User: Which surface of the target does this nanobody cover?

Reply: It covers a mostly loop-built patch of thioredoxin from Enterobacterales, taking in the tryptophan and prolines of the active-site motif, a nearby short helix and the loop that follows it. The structures and binding outcomes here are all computed predictions, not measurements.

User: Here are the sequences, numbered sequentially along each chain, without an antibody numbering scheme.

Target: MAEMKDYSENNFHEVEWEEGISVVRFHAPWCPPCRSSSDVFEKFAEGLDASVHAGRVNTDTAPALAVRYEIWGLPTVIMFRDGQEVKRINGVKSLSVYRNAFEKI

Starting binder: QVQLQESGGGLEQPGGSLRLSCATSGVISNLYAVGWYRQAPGKQRELVATFLLRDTPVYADFVEGRFTISRDNAKNTVYLQMNGLRPEDTAVYYCHAVLLSDDWWNSYRYWGQGTQVTVSS

Here is the predicted structure of the unmutated complex.
């Protein structure tokens, strides 16, 4: 199973510089829909192969990443292939939405 | 709706300084983001500096410490102090603001009309 990681500016190179697939959720502690929907993304991440980098970015503590990826709504999930953004999902979504998007990357 | 009005652009010599102002029609502390982008001819619009909700600003790498973003909440105004100007800083500078929708999933993004900054070569 993929292990959920906390990314910041210091370690986001693990997503940007590596081959493979990453799924990253942008959130903030003051964001009520982020808090109420975190378990759905965690359940999605649990179902991923261990080779997939799964993680989250707190936009309060890593604002440069939020600006770099133009995170203008919360929560936002971005899926990367070989360090490149290939899918973006805005807002609170069901488990099947994340799974269907992942299948197509 | 948020209205943005830039001012303070102009012509400067290399190494000179300009201070840009952006007056907002709304309460600036309610904005998710407020800051500055620029667009040079033939190039895409790019970030210069912005505040996200907290008071810690974010700067583009090319700023290299030369520009400082600040704000005056009482006047609902955001500033960009530009020092050490270079010819490559020549661009239209746009104020940009983001207000989150009630559900937080979406945003309303607002742009000012832009103010021209020209640095002679």
């Amino acid at each position: 199973m993929a292990e959920m990681k906390d990314y910041s500016e210091n370690n986001f190179h693990e997503v940007e510089w590596e081959e493979g697939i990453s799924v990253v959720r942008f959130h903030a502690p003051w964001c009520p829909p982020c808090r109420s929907s975190s378990d759905v993304f965690e359940k999605f991440a649990e179902g991923l192969d261990a080779s997939v980098h799964a993680g989250r970015v707190n936009t309060d503590t890593a604002p440069a990443l939020a600006v770099r990826y133009e995170i203008w709504g919360l929560p936002t999930v971005i899926m990367f292939r070989d360090g490149q953004e290939v899918k973006r999902i805005n807002g609170v979504k069901s488990l099947s939405v994340y799974r269907n998007a992942f299948e197509k990357i | 709706q948020v209205q943005l009005q830039e001012s303070g652009g102009g012509l400067e010599q290399p190494g000179g300084s300009l201070r840009l102002s952006c007056a907002t029609s709304g309460v600036i502390s309610n904005l998710y983001a407020v800051g500055w982008y620029r667009q040079a001819p033939g190039k895409q619009r790019e970030l210069v500096a912005t505040f996200l909700l907290r008071d810690t600003p974010v700067y583009a790498d090319f700023v290299e410490g030369r520009f400082t973003i600040s704000r005056d909440n009482a006047k609902n105004t955001v500033y960009l102090q530009m020092n050490g100007l270079r010819p490559e800083d020549t661009a239209v500078y746009y104020c940009h603001a983001v207000l989150l929708s009630d559900d937080w999933w979406n945003s309303y993004r607002y742009w000012g009309q832009g103010t021209q900054v020209t640095v002679s070569s």

Could Leu53Tyr strengthen binding?

Reply: Yes, it is predicted to bind better, and it becomes the template, the best design so far. This CDR2 position lies against the target's Trp30 before and after, and a ring plausibly offers that indole a broader face. Elsewhere, binder Arg109 gains a salt bridge to target Glu70, while binder Tyr32 loses its hydrogen bond to the target's Ile71 backbone.

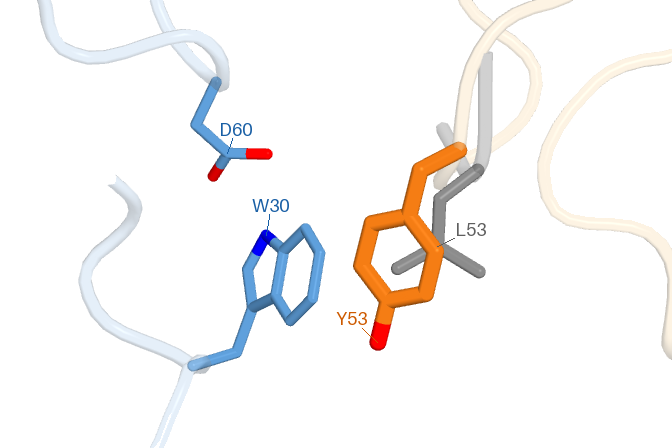
Leu53Tyr beside target Trp30 and Asp60, with the old side chain gray, the new one orange and target residues blue. These views use one predicted model apiece and draw its polar contacts as dashes; some don't hold up in repeat predictions, and the text doesn't count them.

User: Can I order Trp104Tyr without worrying about losing binding?

Reply: Yes, predicted binding improves greatly, so the template now carries both tyrosines. In CDR3, Tyr104 keeps tryptophan's contacts with target Trp30, Cys31, Pro32 and Pro33, and its backbone hydrogen bond to Leu74. Binder Leu100 also picks up contact with target Trp30. The smaller ring may let the loop settle more snugly.

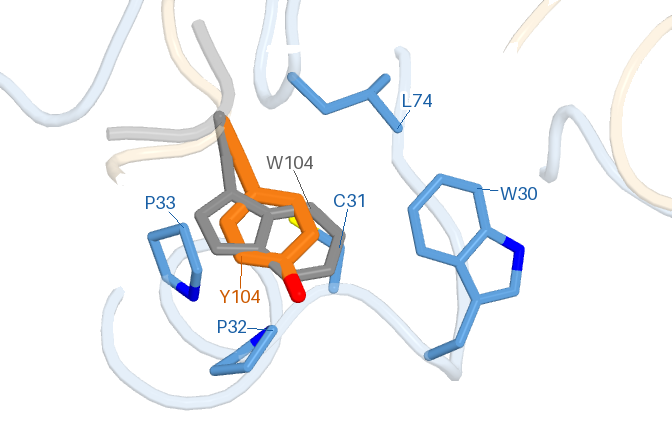
Trp104Tyr with target Trp30, Cys31, Pro32, Pro33 and Leu74.

User: Claim: the Tyr53Arg design and the template bind about equally. True or false?

Reply: True, according to the predictions, so Tyr53 stays. Arginine also rests on the target's Trp30, and binder Arg54 gains a salt bridge to target Asp60. Arginine's flat guanidinium group can stack on rings, which may let it stand in for tyrosine.

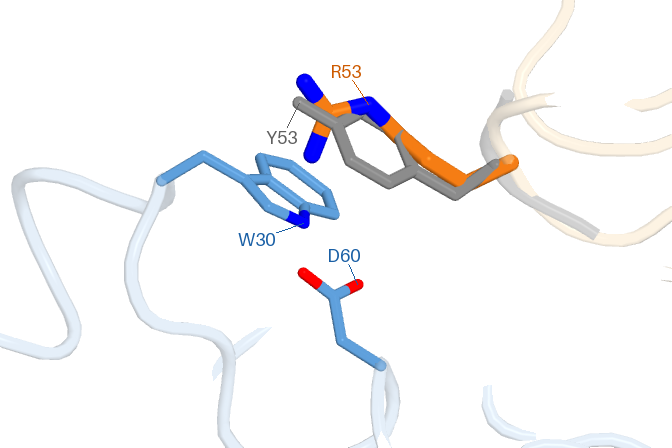
Tyr53Arg near target Trp30 and Asp60.

User: Could Leu52Gln boost binding?

Reply: No, modelled binding falls. Leucine, in CDR2, touches the target's Pro63, and glutamine adds Ala66 and Val67, but a polar amide probably suits this nonpolar helix poorly. Binder Tyr32 regains its hydrogen bond to target Ile71, while the binder's Arg109 loses its salt bridge.

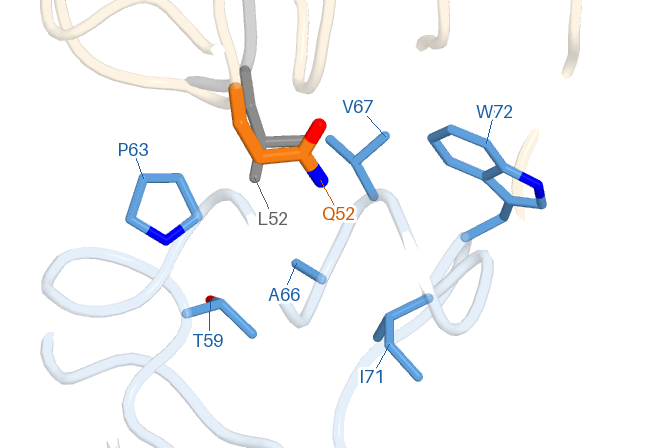
Leu52Gln among target Thr59, Pro63, Ala66, Val67, Ile71 and Trp72.

User: Is Leu100Val safe to order?

Reply: No, binding is expected to drop sharply. Leucine reaches from CDR3 to the target's Trp30, whereas valine only grazes Trp72. Binder Trp105 also comes away from target Pro33. Valine is hydrophobic too, but apparently too short.

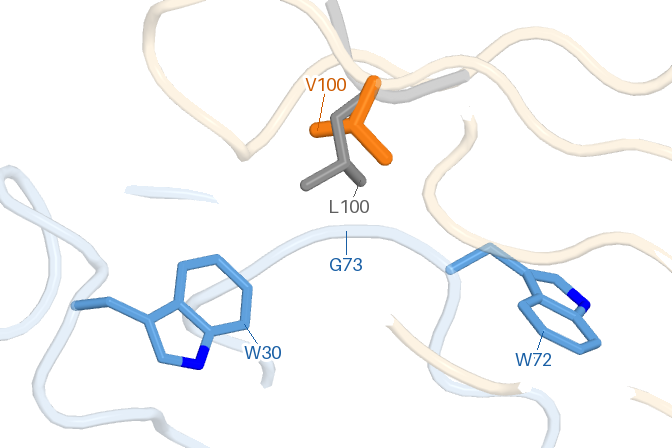
Leu100Val with target Trp30, Trp72 and Gly73.

User: Claim: Arg109Gly leaves binding about where the template has it. True or false?

Reply: False; predicted binding is far weaker. This CDR3 arginine pairs with the target's Glu70 and leans on Trp72, and glycine has no side chain for either job. The design's pose is too uncertain to say which contacts survive.

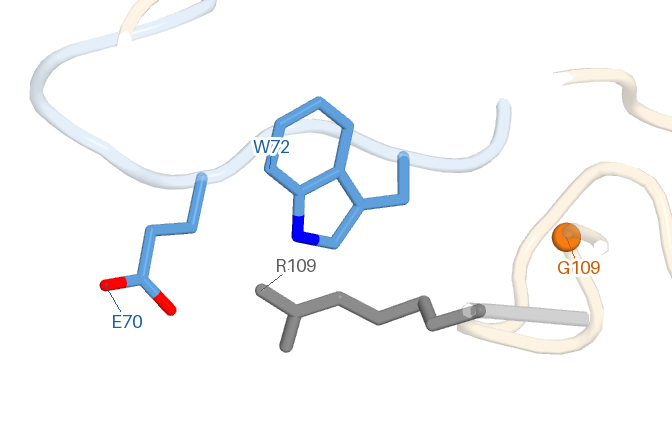
Arg109Gly beside target Glu70 and Trp72.

User: Could Arg109Phe improve binding?

Reply: No, it is predicted to reduce it. Phenylalanine keeps the contact with target Trp72 but cannot form a salt bridge to Glu70. Binder Thr50 and His96 lose touch with target Val67 and Trp72 respectively, though binder Tyr32 recovers its hydrogen bond. The loss is smaller than with glycine, suggesting that both bulk and charge count.

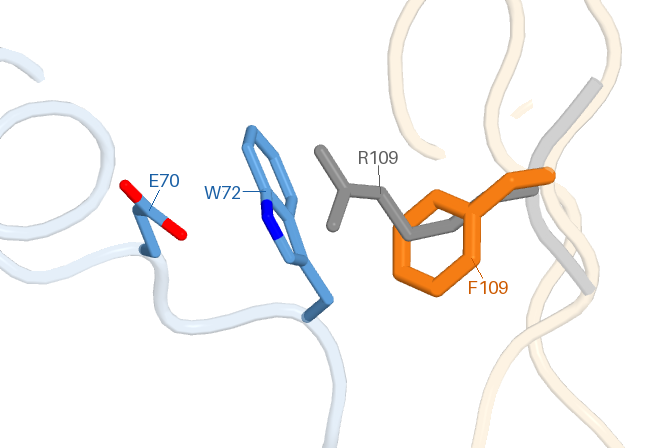
Arg109Phe beside target Glu70 and Trp72.

User: Can I order Ala33Val without losing binding?

Reply: No, computed binding declines. Alanine, in CDR1, only brushes the target's Trp72. Valine makes fuller contact, but the salt bridge from binder Arg109 to target Glu70 disappears. Extra bulk may disturb how the binder fits around that tryptophan.

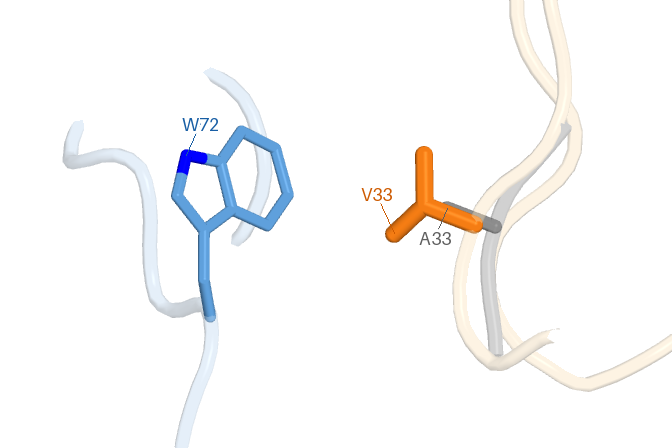
Ala33Val next to target Trp72.

User: Claim: the Leu100Ser design matches the template. True or false?

Reply: False; it is predicted to bind much worse. Serine gives up the target's Trp30 and scarcely meets Trp72, and a new contact between binder Leu52 and target Trp72 does not compensate. Polar serine and nonpolar valine both fall short, which points to leucine's reach.

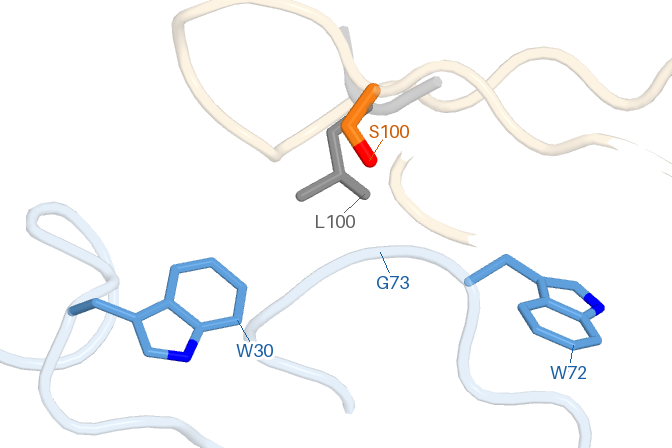
Leu100Ser with target Trp30, Trp72 and Gly73.

User: Could Asp103Lys raise affinity?

Reply: No, predicted affinity falls steeply. This CDR3 aspartate only skims the target's Pro33 and Leu74, and lysine skims Pro33 alone. Such faint contacts do not explain the loss. Aspartate may help shape the loop, or the charge reversal may be costly.

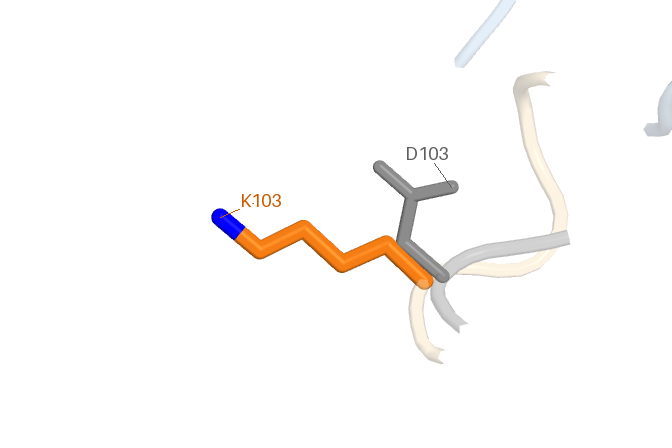
Asp103Lys, with no target residue close enough to be drawn.

User: Can I order Ala33Asn and keep binding?

Reply: No, the predictions show a large loss. Like valine, asparagine presses on the target's Trp72 where alanine hardly does, and binder Arg109 again loses its salt bridge. Crowding fits both results, and confining a polar amide may add to the cost.

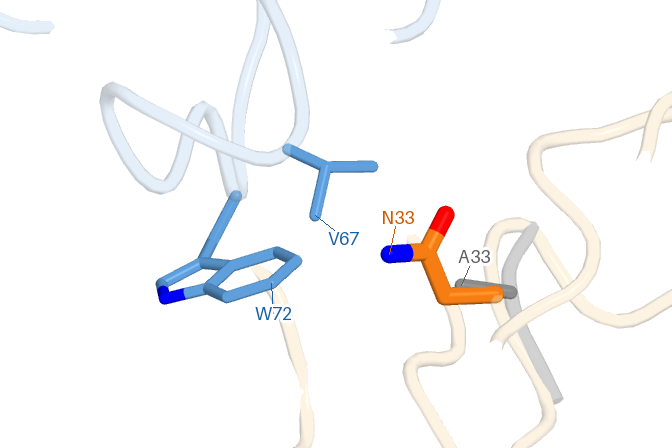
Ala33Asn near target Val67 and Trp72.

User: Claim: the Asp103Leu design and the template bind about equally. True or false?

Reply: False; it is expected to bind worse. Unlike the peripheral aspartate, leucine contacts target Trp30, Trp72, Gly73 and Leu74, with a backbone hydrogen bond to Leu74. That suggests a rearranged loop. Since lysine also loses ground, aspartate may support a more favorable loop shape.

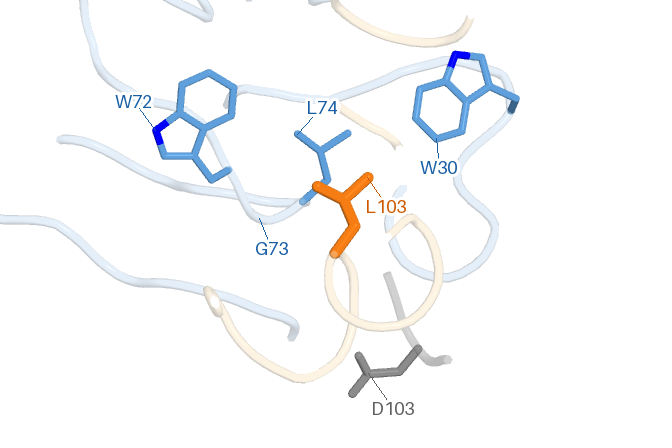
Asp103Leu with target Trp30, Trp72, Gly73 and Leu74, the old binder overlaid on the new pose.

User: Could Thr50Ile tighten binding?

Reply: No, predicted binding stays level, and Thr50 remains. Both side chains sit against the target's Val67 from CDR2, though with isoleucine binder His96 loses contact with target Trp72. Either branched side chain seems adequate, so threonine's hydroxyl looks dispensable.

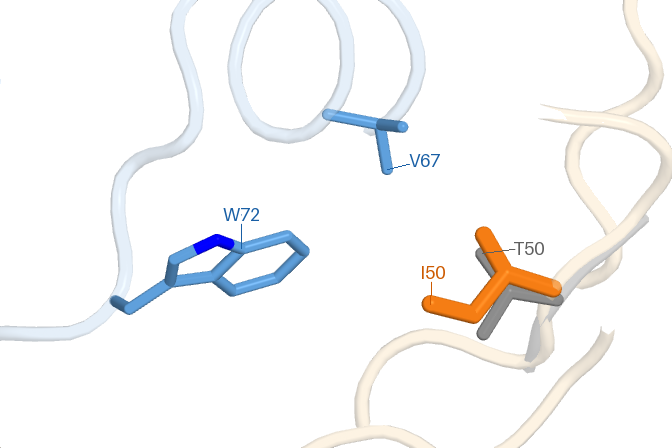
Thr50Ile near target Val67 and Trp72.

User: Is Leu52Ala safe to order?

Reply: No, modelled binding drops a long way. Leucine rests on the target's Pro63, while alanine hardly reaches Pro63 or Val67. Binder Arg54 gains contact with target Asp60, but that apparently cannot replace the lost hydrophobic cover on the helix.

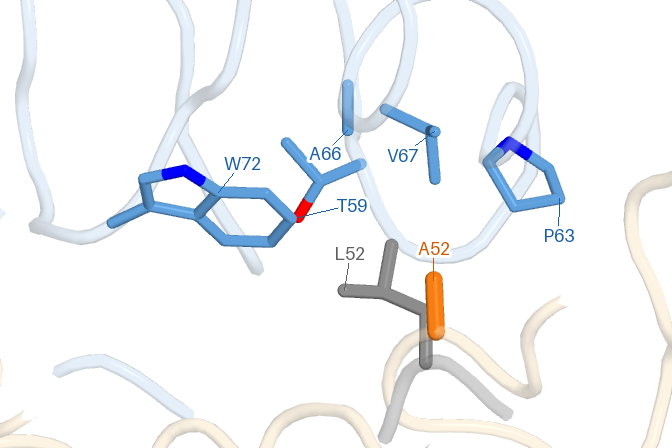
Leu52Ala among target Thr59, Pro63, Ala66, Val67 and Trp72.

User: Claim: Tyr53Trp binds about as well as the template. True or false?

Reply: True, in the predictions, so tyrosine stays. Tryptophan lies on the target's Trp30 just as tyrosine does. Tyrosine, arginine and tryptophan all have a flat group that leucine lacks, which may be what this position rewards.

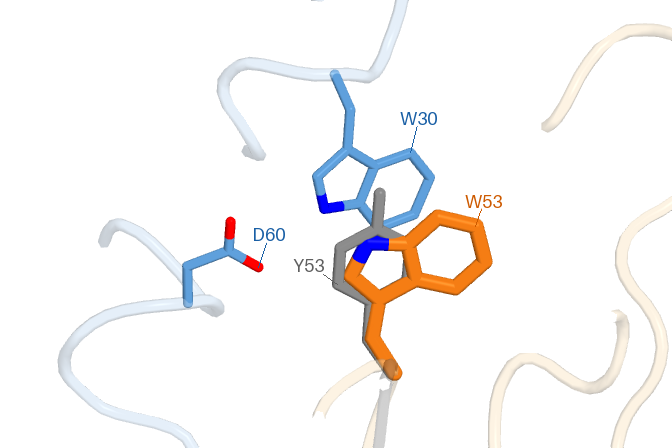
Tyr53Trp near target Trp30 and Asp60.

User: Could Leu52Arg boost binding?

Reply: No, it is predicted to weaken it greatly. Arginine trades the target's Pro63 for Ala66 and Val67, binder Thr50 loses target Val67, and binder Arg109 loses its salt bridge. A long, charged side chain probably fits this nonpolar spot badly.

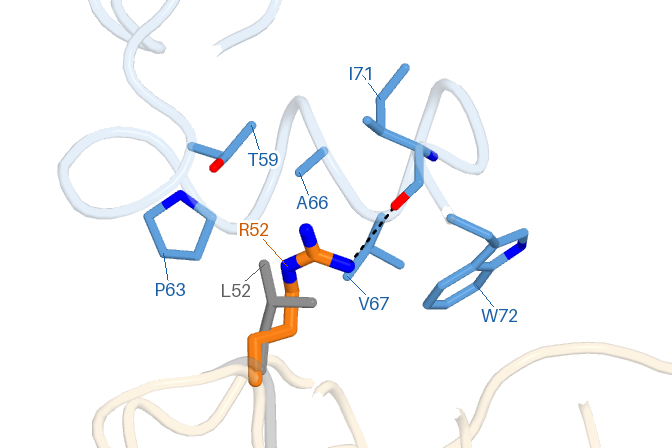
Leu52Arg among target Thr59, Pro63, Ala66, Val67, Ile71 and Trp72.

User: Which design comes out best overall?

Reply: Leu53Tyr/Trp104Tyr, which is predicted to bind far better than the starting nanobody, with a confidently modelled interface.

Final binder: QVQLQESGGGLEQPGGSLRLSCATSGVISNLYAVGWYRQAPGKQRELVATFLYRDTPVYADFVEGRFTISRDNAKNTVYLQMNGLRPEDTAVYYCHAVLLSDDYWNSYRYWGQGTQVTVSS

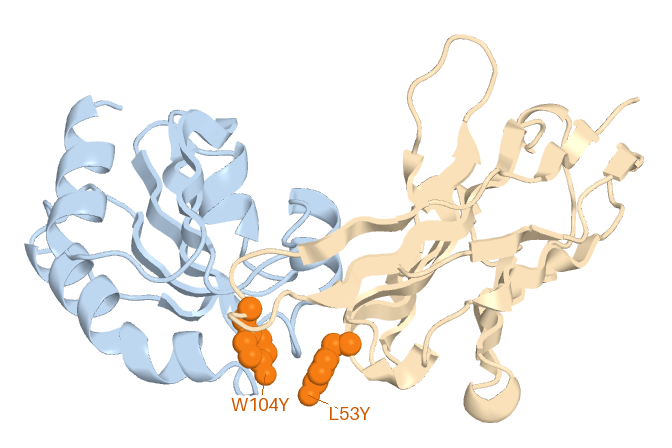
The whole final complex, with the target pale blue, the binder pale orange and the Leu53Tyr/Trp104Tyr side chains as orange spheres.

User: So what does this target want from a binder?

Reply: The predictions favor close packing around its two tryptophans. For target Trp30, they prefer a large, flat group at binder position 53, leucine's reach at 100, and tyrosine over tryptophan at 104, which also covers the target's Cys31 to Pro33 and hydrogen-bonds to its Leu74 backbone. Target Trp72 is met by binder Tyr32, His96, Val98, Ser107 and Arg109, with that arginine also pairing with target Glu70.

On the target's Pro63 to Val67 helix, they favor hydrophobic leucine at binder position 52 and accept threonine or isoleucine at 50. Binder Leu47, Thr56 and Val58 also cover this helix, and Trp105 meets target Pro33, Gly91 and Val92, though none of those four is varied here.

In the binder, the predictions argue against shortening Leu100, making Leu52 small or polar, enlarging Ala33, and replacing Arg109 or Asp103. Extra contacts alone are a poor guide, since several mutations touch more of the target yet are predicted to bind worse.